Designing a minibinder against a halocyanin domain protein

The target, a halocyanin domain protein from Halobacteriales: MLAATGSAVAAALAGCLGGGGPSATSDDWEYLEDGPDYGGWFDDTGNFEGTVDWTGRDSVTIDVGAGDDGRLFAPPAVRVDAGTTITWEWSGAGGPHNVVAEDGSFDSGSSTASGDATYEYTPESTGTYRYVCVPHESMGMVGAVDVV

The starting binder, 70 residues long: LKEFYREFNKYQSELYYRRYQETGNEQYYDMYLLYKRNYEEGLEPSYDYKYSESDYMRNPEIKKIYLKYQ

Predicted complex (target, then binder):
């Protein structure tokens, strides 16, 4: 039977996930019970469910351009140890994006729509660092890194 | 739709200018200039910066502008 990777299976295996970007959430993420209070920072960010506990890792990856319309960081909020390398990986979805900390401690530069772009940052100081995608900040494309 | 874009462009230009004042980051100034030009010239957002209805509905202030013209 050659039903050309059948309609249902083709949708699942075609490499074009439904929506646009990578999934905005993951069942594999474990959330802190008592993570930082970000105030209203994530009020417009639909995939925020708390701070993902990524302590104890040498490196972690955040997707840029996640979700159905590609306008999210996934995960939006993470806790890492100081010295953890964080890599943001652009999906190519949702138009041009960048990663810009409010306090200027990290800044990926000019926004890009490339699906091949990455940006790395290794925080050394403890604290909570809010960041945005500048072109999409007003649409809820914001994130935070909680460094312990 | 034209009236919505005019008010949306004005809102965005003012927001980005304020964020430039708060941060000193030139990327905010560049975005301010983009939306200011759109407002002054009566232009729609470019393809790269067009937003969906769901985008407009996420931000309460933008939502208010959007619903005004429905």
């Amino acid at each position: 039977m050659l039903a050309a990777t059948g309609s249902a299976v083709a949708a699942a295996l075609a490499g074009c996930l439904g929506g646009g970007g990578p999934s905005a959430t993951s069942d594999d993420w474990e959330y802190l019970e008592d993570g930082p209070d970000y105030g209203g920072w994530f009020d417009d960010t639909g995939n925020f469910e708390g701070t993902v506990d990524w302590t104890g890792r040498d490196s972690v990856t955040i997707d840029v351009g996640a979700g159905d319309d590609g306008r999210l960081f996934a995960p939006p909020a993470v806790r890492v140890d100081a010295g953890t390398t964080i890599t943001w990986e652009w999906s190519g979805a949702g138009g041009p994006h960048n990663v810009v900390a409010e306090d200027g401690s990290f800044d990926s530069g000019s926004s890009t729509a490339s699906g091949d772009a990455t940006y790395e940052y290794t925080p050394e100081s403890t604290g909570t660092y809010r960041y945005v995608c500048v072109p999409h900040e007003s649409m809820g494309m914001v994130g935070a890194v909680d460094v312990v | 739709l034209k009236e919505f874009y005019r008010e949306f462009n004005k809102y965005q230009s003012e927001l980005y200018y304020r964020r430039y004042q708060e941060t000193g980051n030139e990327q905010y100034y560049d975005m301010y200039l983009l939306y200011k030009r759109n407002y002054e010239e009566g232009l729609e957002p470019s393809y790269d910066y067009k937003y969906s209805e769901s985008d407009y509905m996420r931000n309460p202030e933008i939502k208010k502008i959007y619903l005004k013209y429905q």

The site on the target is mostly loops. It offers nonpolar surface at P96, V100, V134, P135 and M139, polar groups at N98, H136 and S138, and acids at D44, D69, E102, D107 and E137, with the basic R71 on a strand. All structures and binding outcomes here are predictions from modeled interfaces, not measurements. Each mutant is built on the best binder so far, called the reference, and every mutation is in the binder.

1. In the starting binder, Y16 rests on target V134 and hydrogen-bonds to the backbone of V134 and P135, while Q27 hydrogen-bonds to target N98 and D107. Following Y16F+Q27N, how does the binder compare with the reference? It is predicted to bind comparably, so the reference stays. F16 lies against V134 and P135, the shorter N27 leans on V134, and binder Y49 meets target H136. The hydrogen bonds from both positions are gone, but the added packing may make up for them.

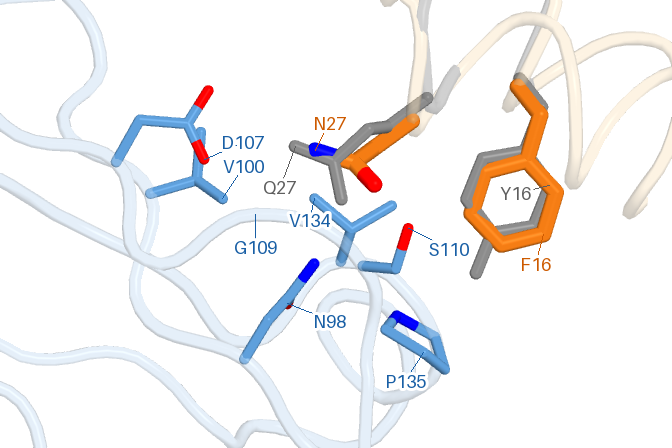
Q27N and Y16F near target N98, D107, V134 and P135, with old side chains in gray, new ones in orange and target residues in blue. Dashes in these pictures mark polar contacts in a single prediction; the discussion ignores those that don't recur across predictions.

2. I62, in the binder's fourth helix, only grazes target S138. How does I62L look for binding? Unremarkable: predicted binding is about the same, and the mutation is not kept. Leucine brushes S138 and M139, and exchanging such similar side chains at the rim probably buries little extra surface.

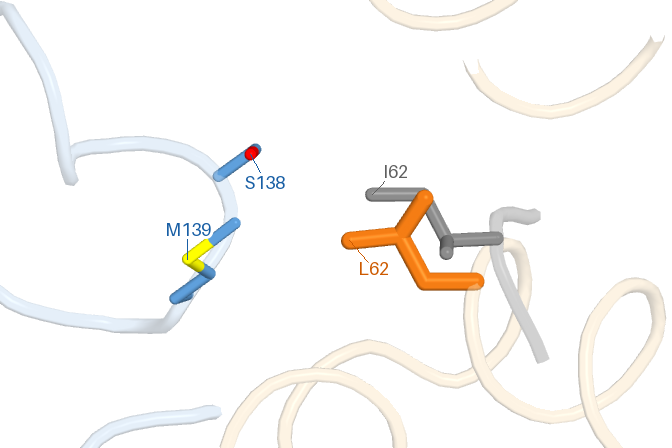
I62L beside target S138 and M139.

3. Y16 hydrogen-bonds to the target backbone at V134 and P135, and Y51, in a binder loop, lies against target M139. Is binding preserved in the Y16F+Y51M mutant? Yes, essentially, according to the model, and the reference stands. F16 again covers V134 and P135, while M51 keeps the contact with M139. Both mutants carrying F16 hold their ground, which suggests that the hydroxyl at 16 is dispensable.

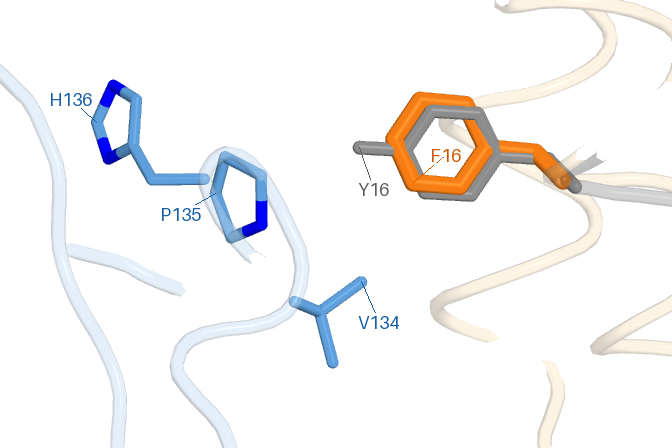
Y16F with target V134, P135 and H136.

4. Q27, in the second helix, hydrogen-bonds to target N98 and D107, and the loop residue Y49 sits on target P96. After Q27Y+Y49W, how does the binder compare? It is predicted to bind far worse, and both mutations are dropped. Y27 keeps the bond to N98 and touches V100 and V134 but loses D107, while W49 stays on P96. Binder M31 comes off target P135, and binder R19 nears the like charge of target R130. The larger rings may disturb the fit, though either could be responsible.

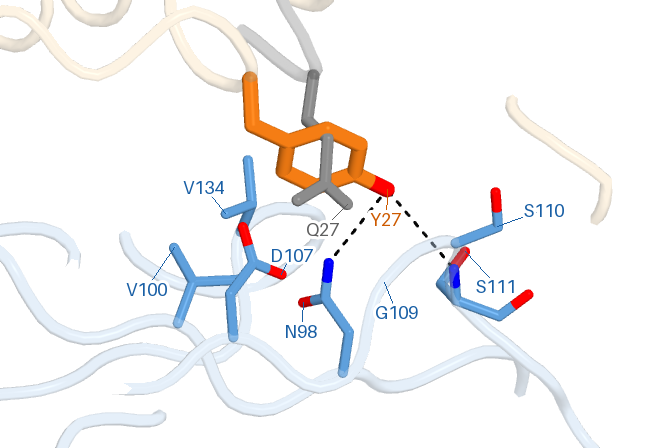
Q27Y among target N98, V100, D107 and V134.

5. The ring of Y51 rests on target M139. How does Y51F alone look for binding? Promising: predicted binding improves, and this mutant becomes the reference. F51 touches H136 as well as M139. Without a hydroxyl that needs water or a bonding partner, the ring can probably settle more easily between them. Methionine, tried alongside Y16F, picked up neither H136 nor a clear benefit, so the flat ring may matter too.

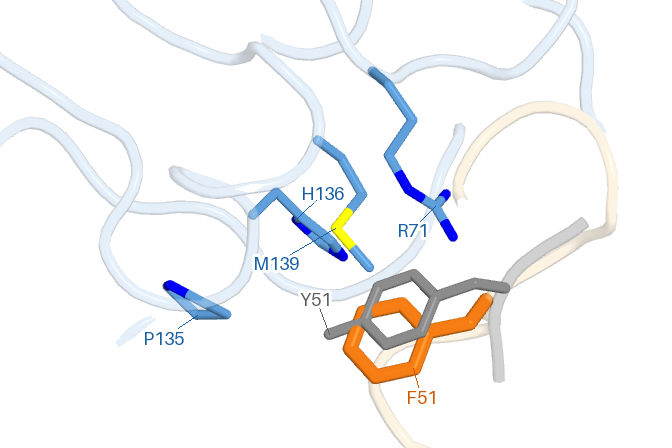
Y51F near target R71, P135, H136 and M139.

6. Y16 still bonds to the target's V134 and P135 backbone, and Q27 to its N98 and D107. Is binding preserved with Y16E+Q27R? No, the model has it sharply reduced, and the reference stays. R27 forms a salt bridge with D107, hydrogen-bonds to the G109 backbone and touches V134, but E16 hardly reaches V134. Replacing a ring with an acid, over nonpolar surface and near target E137, plausibly costs more than the bridge returns. Arginine may also bear some blame, since it gives up N98.

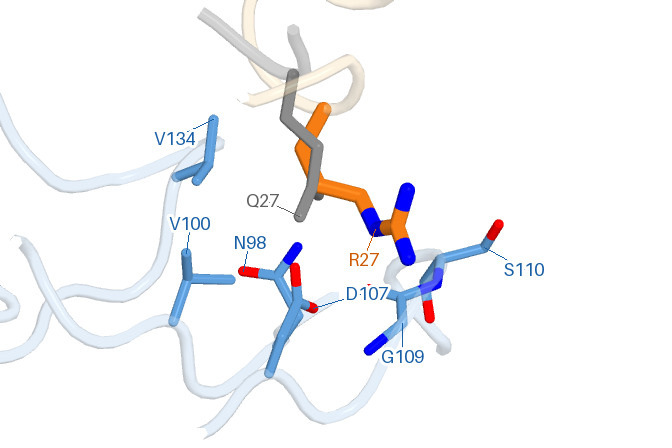
Q27R with target N98, D107, G109 and V134.

7. In the first helix, L15 scarcely reaches target S138, and its neighbor Y16 sits on V134 with its backbone hydrogen bonds intact. Following L15F+Y16F, how does the binder compare? It is predicted to bind better, and both mutations enter the reference. F15 spreads over E137 and S138, and F16 stays on V134. Binder Q27 also meets V134, although F51 slips off target H136. Because the earlier F16 mutants were neutral, the added surface at 15 is the likelier source of the gain, but L15F is not tested alone.

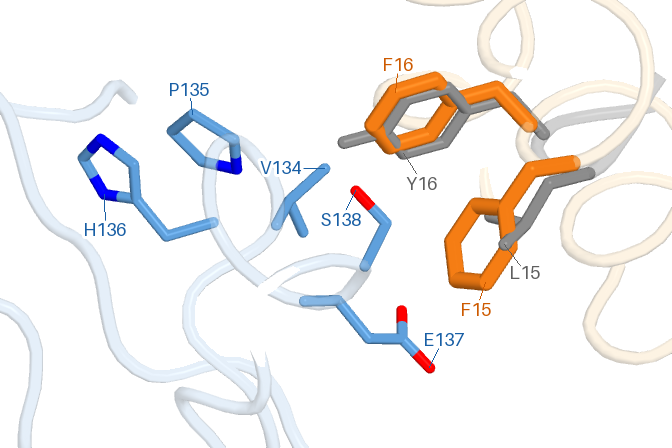
Y16F and L15F along target residues V134 to S138.

8. M31, in the second helix, covers target P135. D55, in the third, forms a salt bridge with target R71 and touches M139, close to the like-charged D69. How does M31S+D55V look? Poor: predicted binding deteriorates greatly, and neither is kept. S31 leaves P135 and just skims V134. V55 touches D69, R71 and M139 but cannot pair with a charge. Binder R58 finds new backbone hydrogen bonds, while F51 loses M139. Either the uncovered proline or the broken salt bridge could explain the fall.

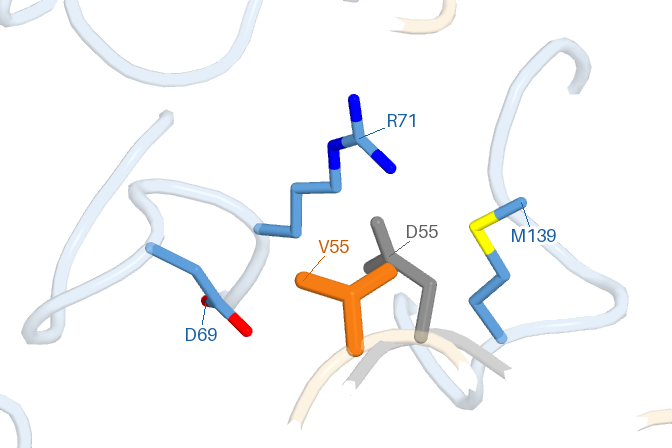
D55V facing target D69, R71 and M139.

9. On the first helix, Q12 hydrogen-bonds to target S138, and R19 forms salt bridges with target E102 and E137. Does binding survive Q12M+R19F? No, it is predicted to be much weaker, and the mutant is discarded. The model cannot place this binder reliably, so its new contacts are unknown. Neither replacement can supply the original polar interactions, and leaving the glutamates without their arginine is a plausible cause.

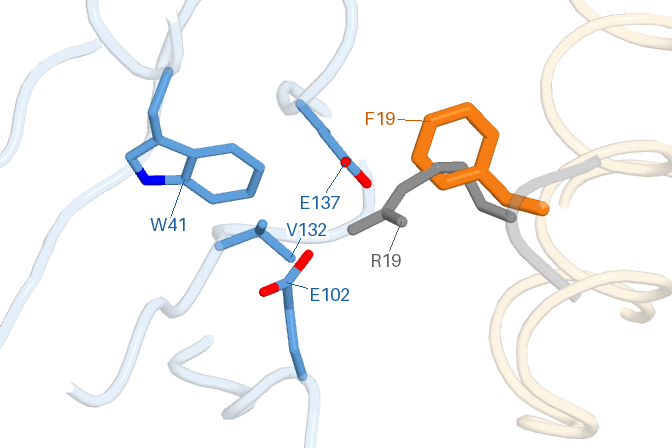
R19F with target W41, E102, V132 and E137.

10. F15 lies across target E137 and S138, while P60, in the fourth helix, only brushes target D44. After F15H+P60H, how does the binder compare? It is expected to bind worse, so the reference holds. H15 makes only glancing contact with E137 and S138, and H60 remains marginal at D44. Binder F16 gains target E137 and binder Y47 bonds to target S111, apparently without compensating. The smaller, more polar ring at 15 probably packs less well, though losing the proline may also affect its helix.

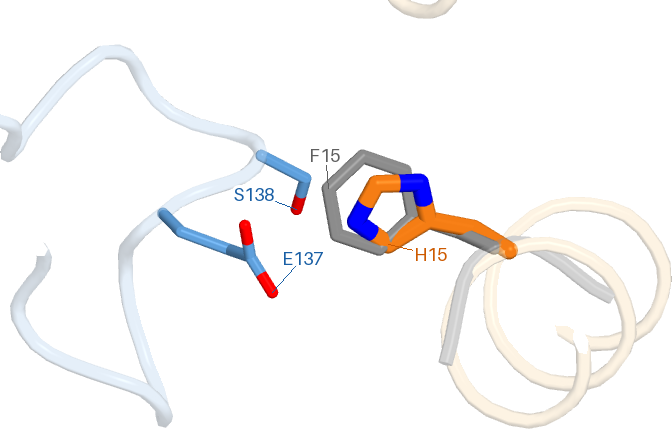
F15H beside target E137 and S138.

11. L33, in the second helix, has no lasting contact with the target. How does L33K look for binding? Unremarkable, with predicted binding essentially unchanged, and it is not adopted. Lysine makes no lasting contact either, so its charge probably has little opportunity to influence the interface.

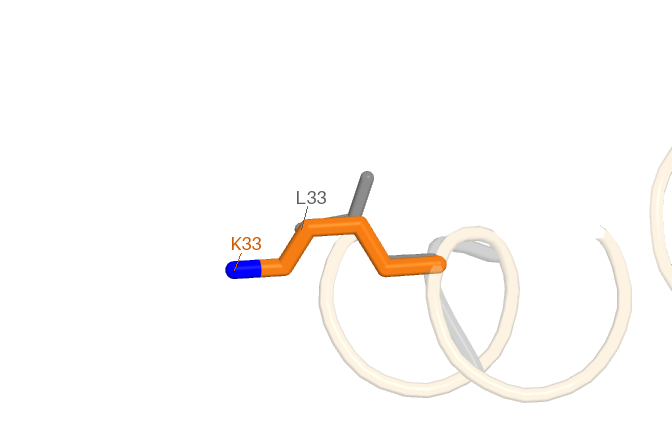
L33K, with no target residue near enough to be drawn.

12. S46 sits in a binder loop without a regular target partner, while R58, in the third helix, forms a salt bridge with target D69 and rests on M139. Is binding preserved with S46D+R58K? Preserved and improved, the model predicts, and this mutant becomes the reference. D46 has no partner either, and K58 keeps M139 but gives up the bridge. Meanwhile binder S52 hydrogen-bonds to D69, and F51 meets target R71 and H136. The slimmer lysine may let this loop seat better, or the aspartate may shape the loop indirectly; the pair cannot tell us which.

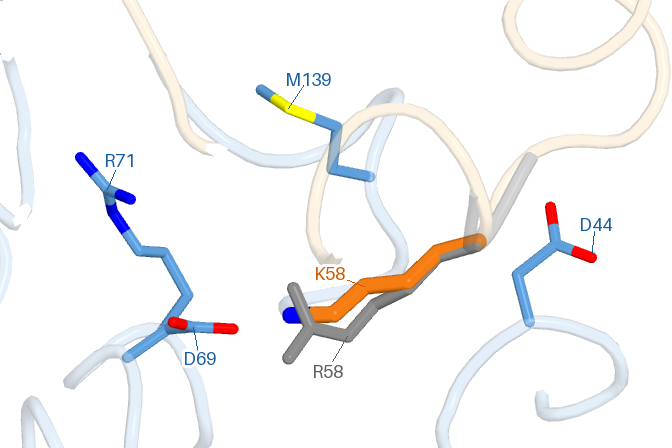
R58K near target D44, D69, R71 and M139, with the old binder laid onto the new pose.

13. L34, in the second helix, makes no consistent contact with the target. Following L34M, how does the binder compare? It is predicted to bind comparably, and leucine stays. Methionine also remains out of contact. Binder Q27 loses its packing on target V134, and S52 its bond to target D69, which suggests that these contacts can come and go at little cost.

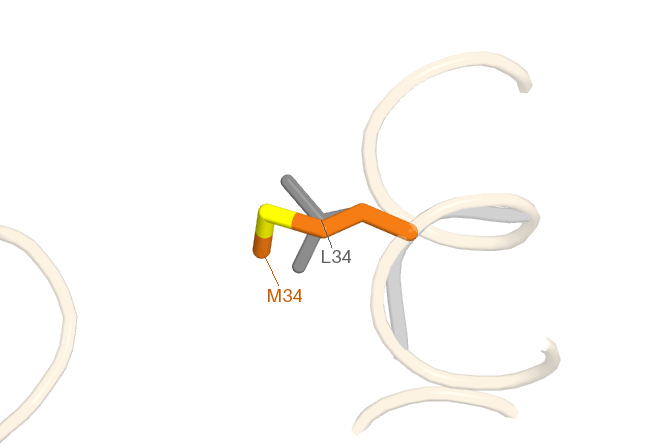
L34M, with no target residue close enough to appear.

14. F15 covers target E137 and S138, and K58 lies on target M139. How does F15Q+K58S look? Poor: predicted binding falls steeply, and the mutant is set aside. Q15 has no stable contact, and S58 merely grazes D44 and M139. The binder shifts, bringing its D48 to target R71, G95 and H136 while F51 leaves R71 and H136. Removing packing at two separate places probably lets it slide.

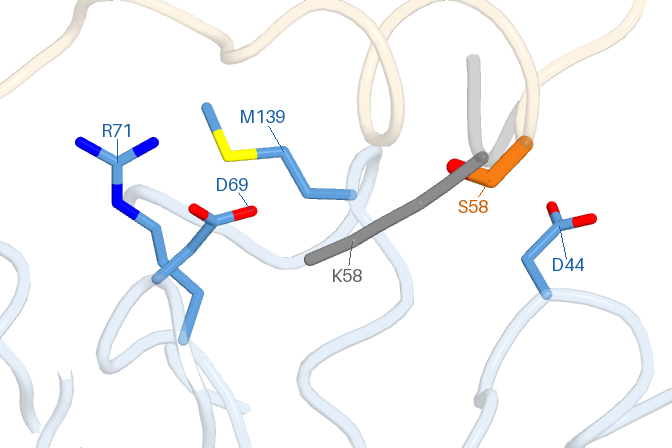
K58S with target D44, D69, R71 and M139.

15. Y56, in the third helix, has no persistent contact with the target. Is binding preserved in the Y56D mutant? No, it is greatly reduced in the model, and tyrosine stays. D56 forms a salt bridge with target R71 and touches M139, but the binder moves, and F51 loses R71, H136 and M139. The new acid may draw the helix out of position, or the tyrosine may have supported the binder's own fold. A new salt bridge can evidently accompany a poorer overall fit.

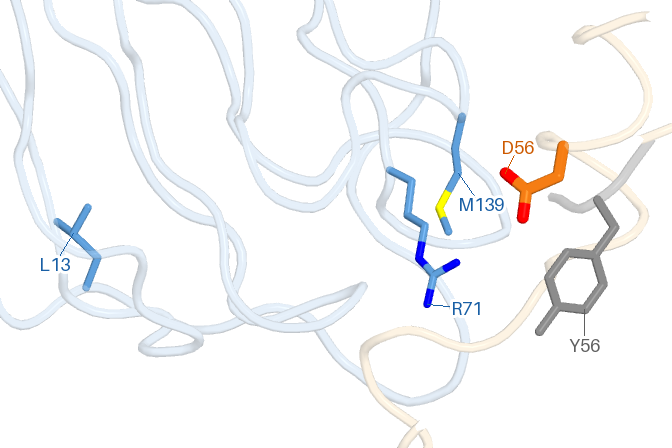
Y56D near target R71 and M139.

16. F15 rests on target E137 and S138, and D55 pairs with target R71 beside D69. After F15I+D55Q, how does the binder compare? It is predicted to bind far worse, so the reference remains. I15 loses regular contact, Q55 touches only M139, and the binder shifts so that the backbone of its K50 bonds to R71. Nonpolar character alone seems insufficient to hold the contact at 15, and neutral glutamine cannot form the salt bridge. Both losses may contribute.

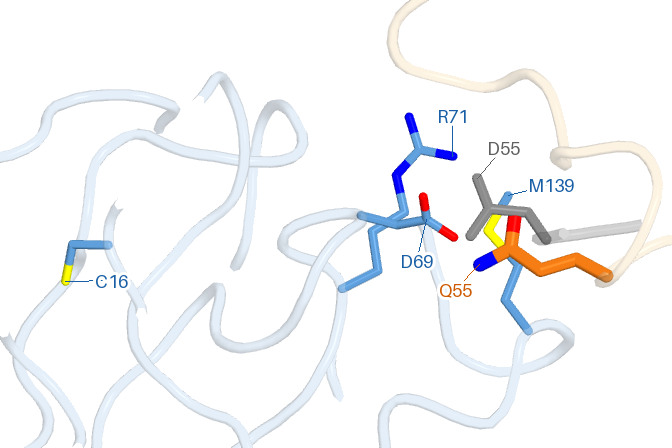
D55Q with target D69, R71 and M139.

17. D55 forms its salt bridge with target R71 while sitting close to the target's acidic D69. How does D55E look for binding? Poor: predicted binding deteriorates, and aspartate is retained. E55 keeps the bridge but now presses against D69, and binder S54 loses its hydrogen bond to that residue. The extra methylene probably crowds the neighboring acid. Together with the valine and glutamine mutants, this suggests that both charge and length matter here.

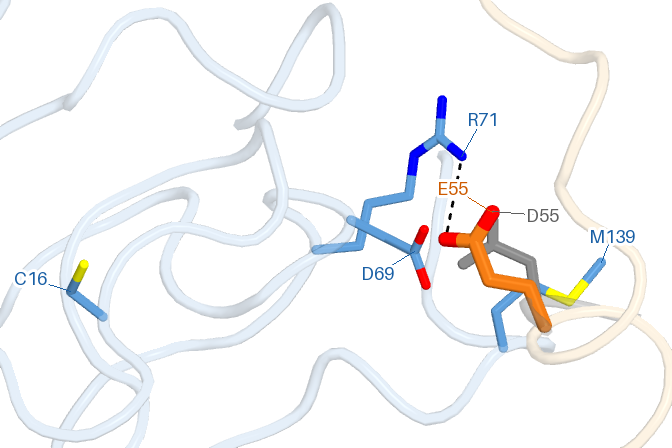
D55E beside target D69, R71 and M139.

18. The loop residue S52 hydrogen-bonds to target D69, while M57, in the third helix, has no regular target contact. Is binding preserved with S52Y+M57R? No, it is predicted to drop sharply, and neither mutation is kept. Y52 lies against D69 and R71 and hydrogen-bonds to R71, while binder F51 and D55 lose their packing on that arginine. The bulky ring probably displaces its neighbors. R57 makes no lasting contact, but an indirect effect remains possible.

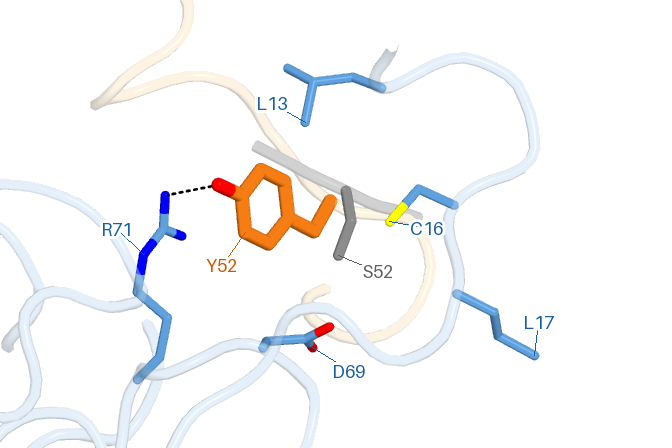
S52Y with target D69 and R71.

The best design is the twelfth mutant, which carries L15F+Y16F+S46D+Y51F+R58K. Its interface is modeled with confidence, and it is predicted to bind far better than the starting binder.

Its sequence: LKEFYREFNKYQSEFFYRRYQETGNEQYYDMYLLYKRNYEEGLEPDYDYKFSESDYMKNPEIKKIYLKYQ

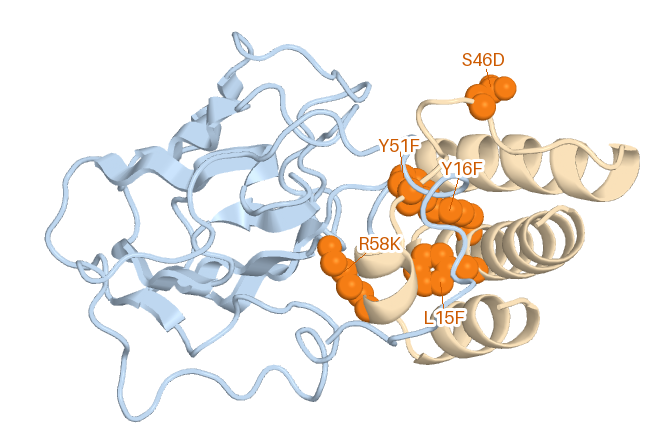
The whole final complex, with the target in pale blue, the binder in pale orange and side chains that differ from the start as orange spheres.

What, then, does this target want? The predictions favor nonpolar cover along its stretch from V134 to M139. Binder F15 lies over E137 and S138, F16 and M31 cover the V134 and P135 patch, and F51 fits against R71, H136 and M139, with K58 and I62 also on M139. Phenylalanine at 51 has the clearest support, because its benefit appears as a single mutation.

Around that packing, the favored design keeps well-matched polar partners. Binder R19 pairs with target E102 and E137, Y28 bonds to E137, Q12 and N59 to S138, and Q27 to N98 and D107. A short acid at 55 serves target R71, and serines at 52 and 54 reach D69. Binder positions 33, 34 and 62 tolerate the substitutions tried, with no clear gain.

The predictions argue against lengthening D55 or putting an acid at 56. With less certainty, because the mutations come in pairs, they also disfavor giving up the rings at 15 and 16, making 12 and 19 nonpolar, shrinking 31 or 58 to serine, neutralizing 55, and adding bulk at 27, 49 or 52. Above all, they favor side chains that add packing while leaving their neighbors seated on the target.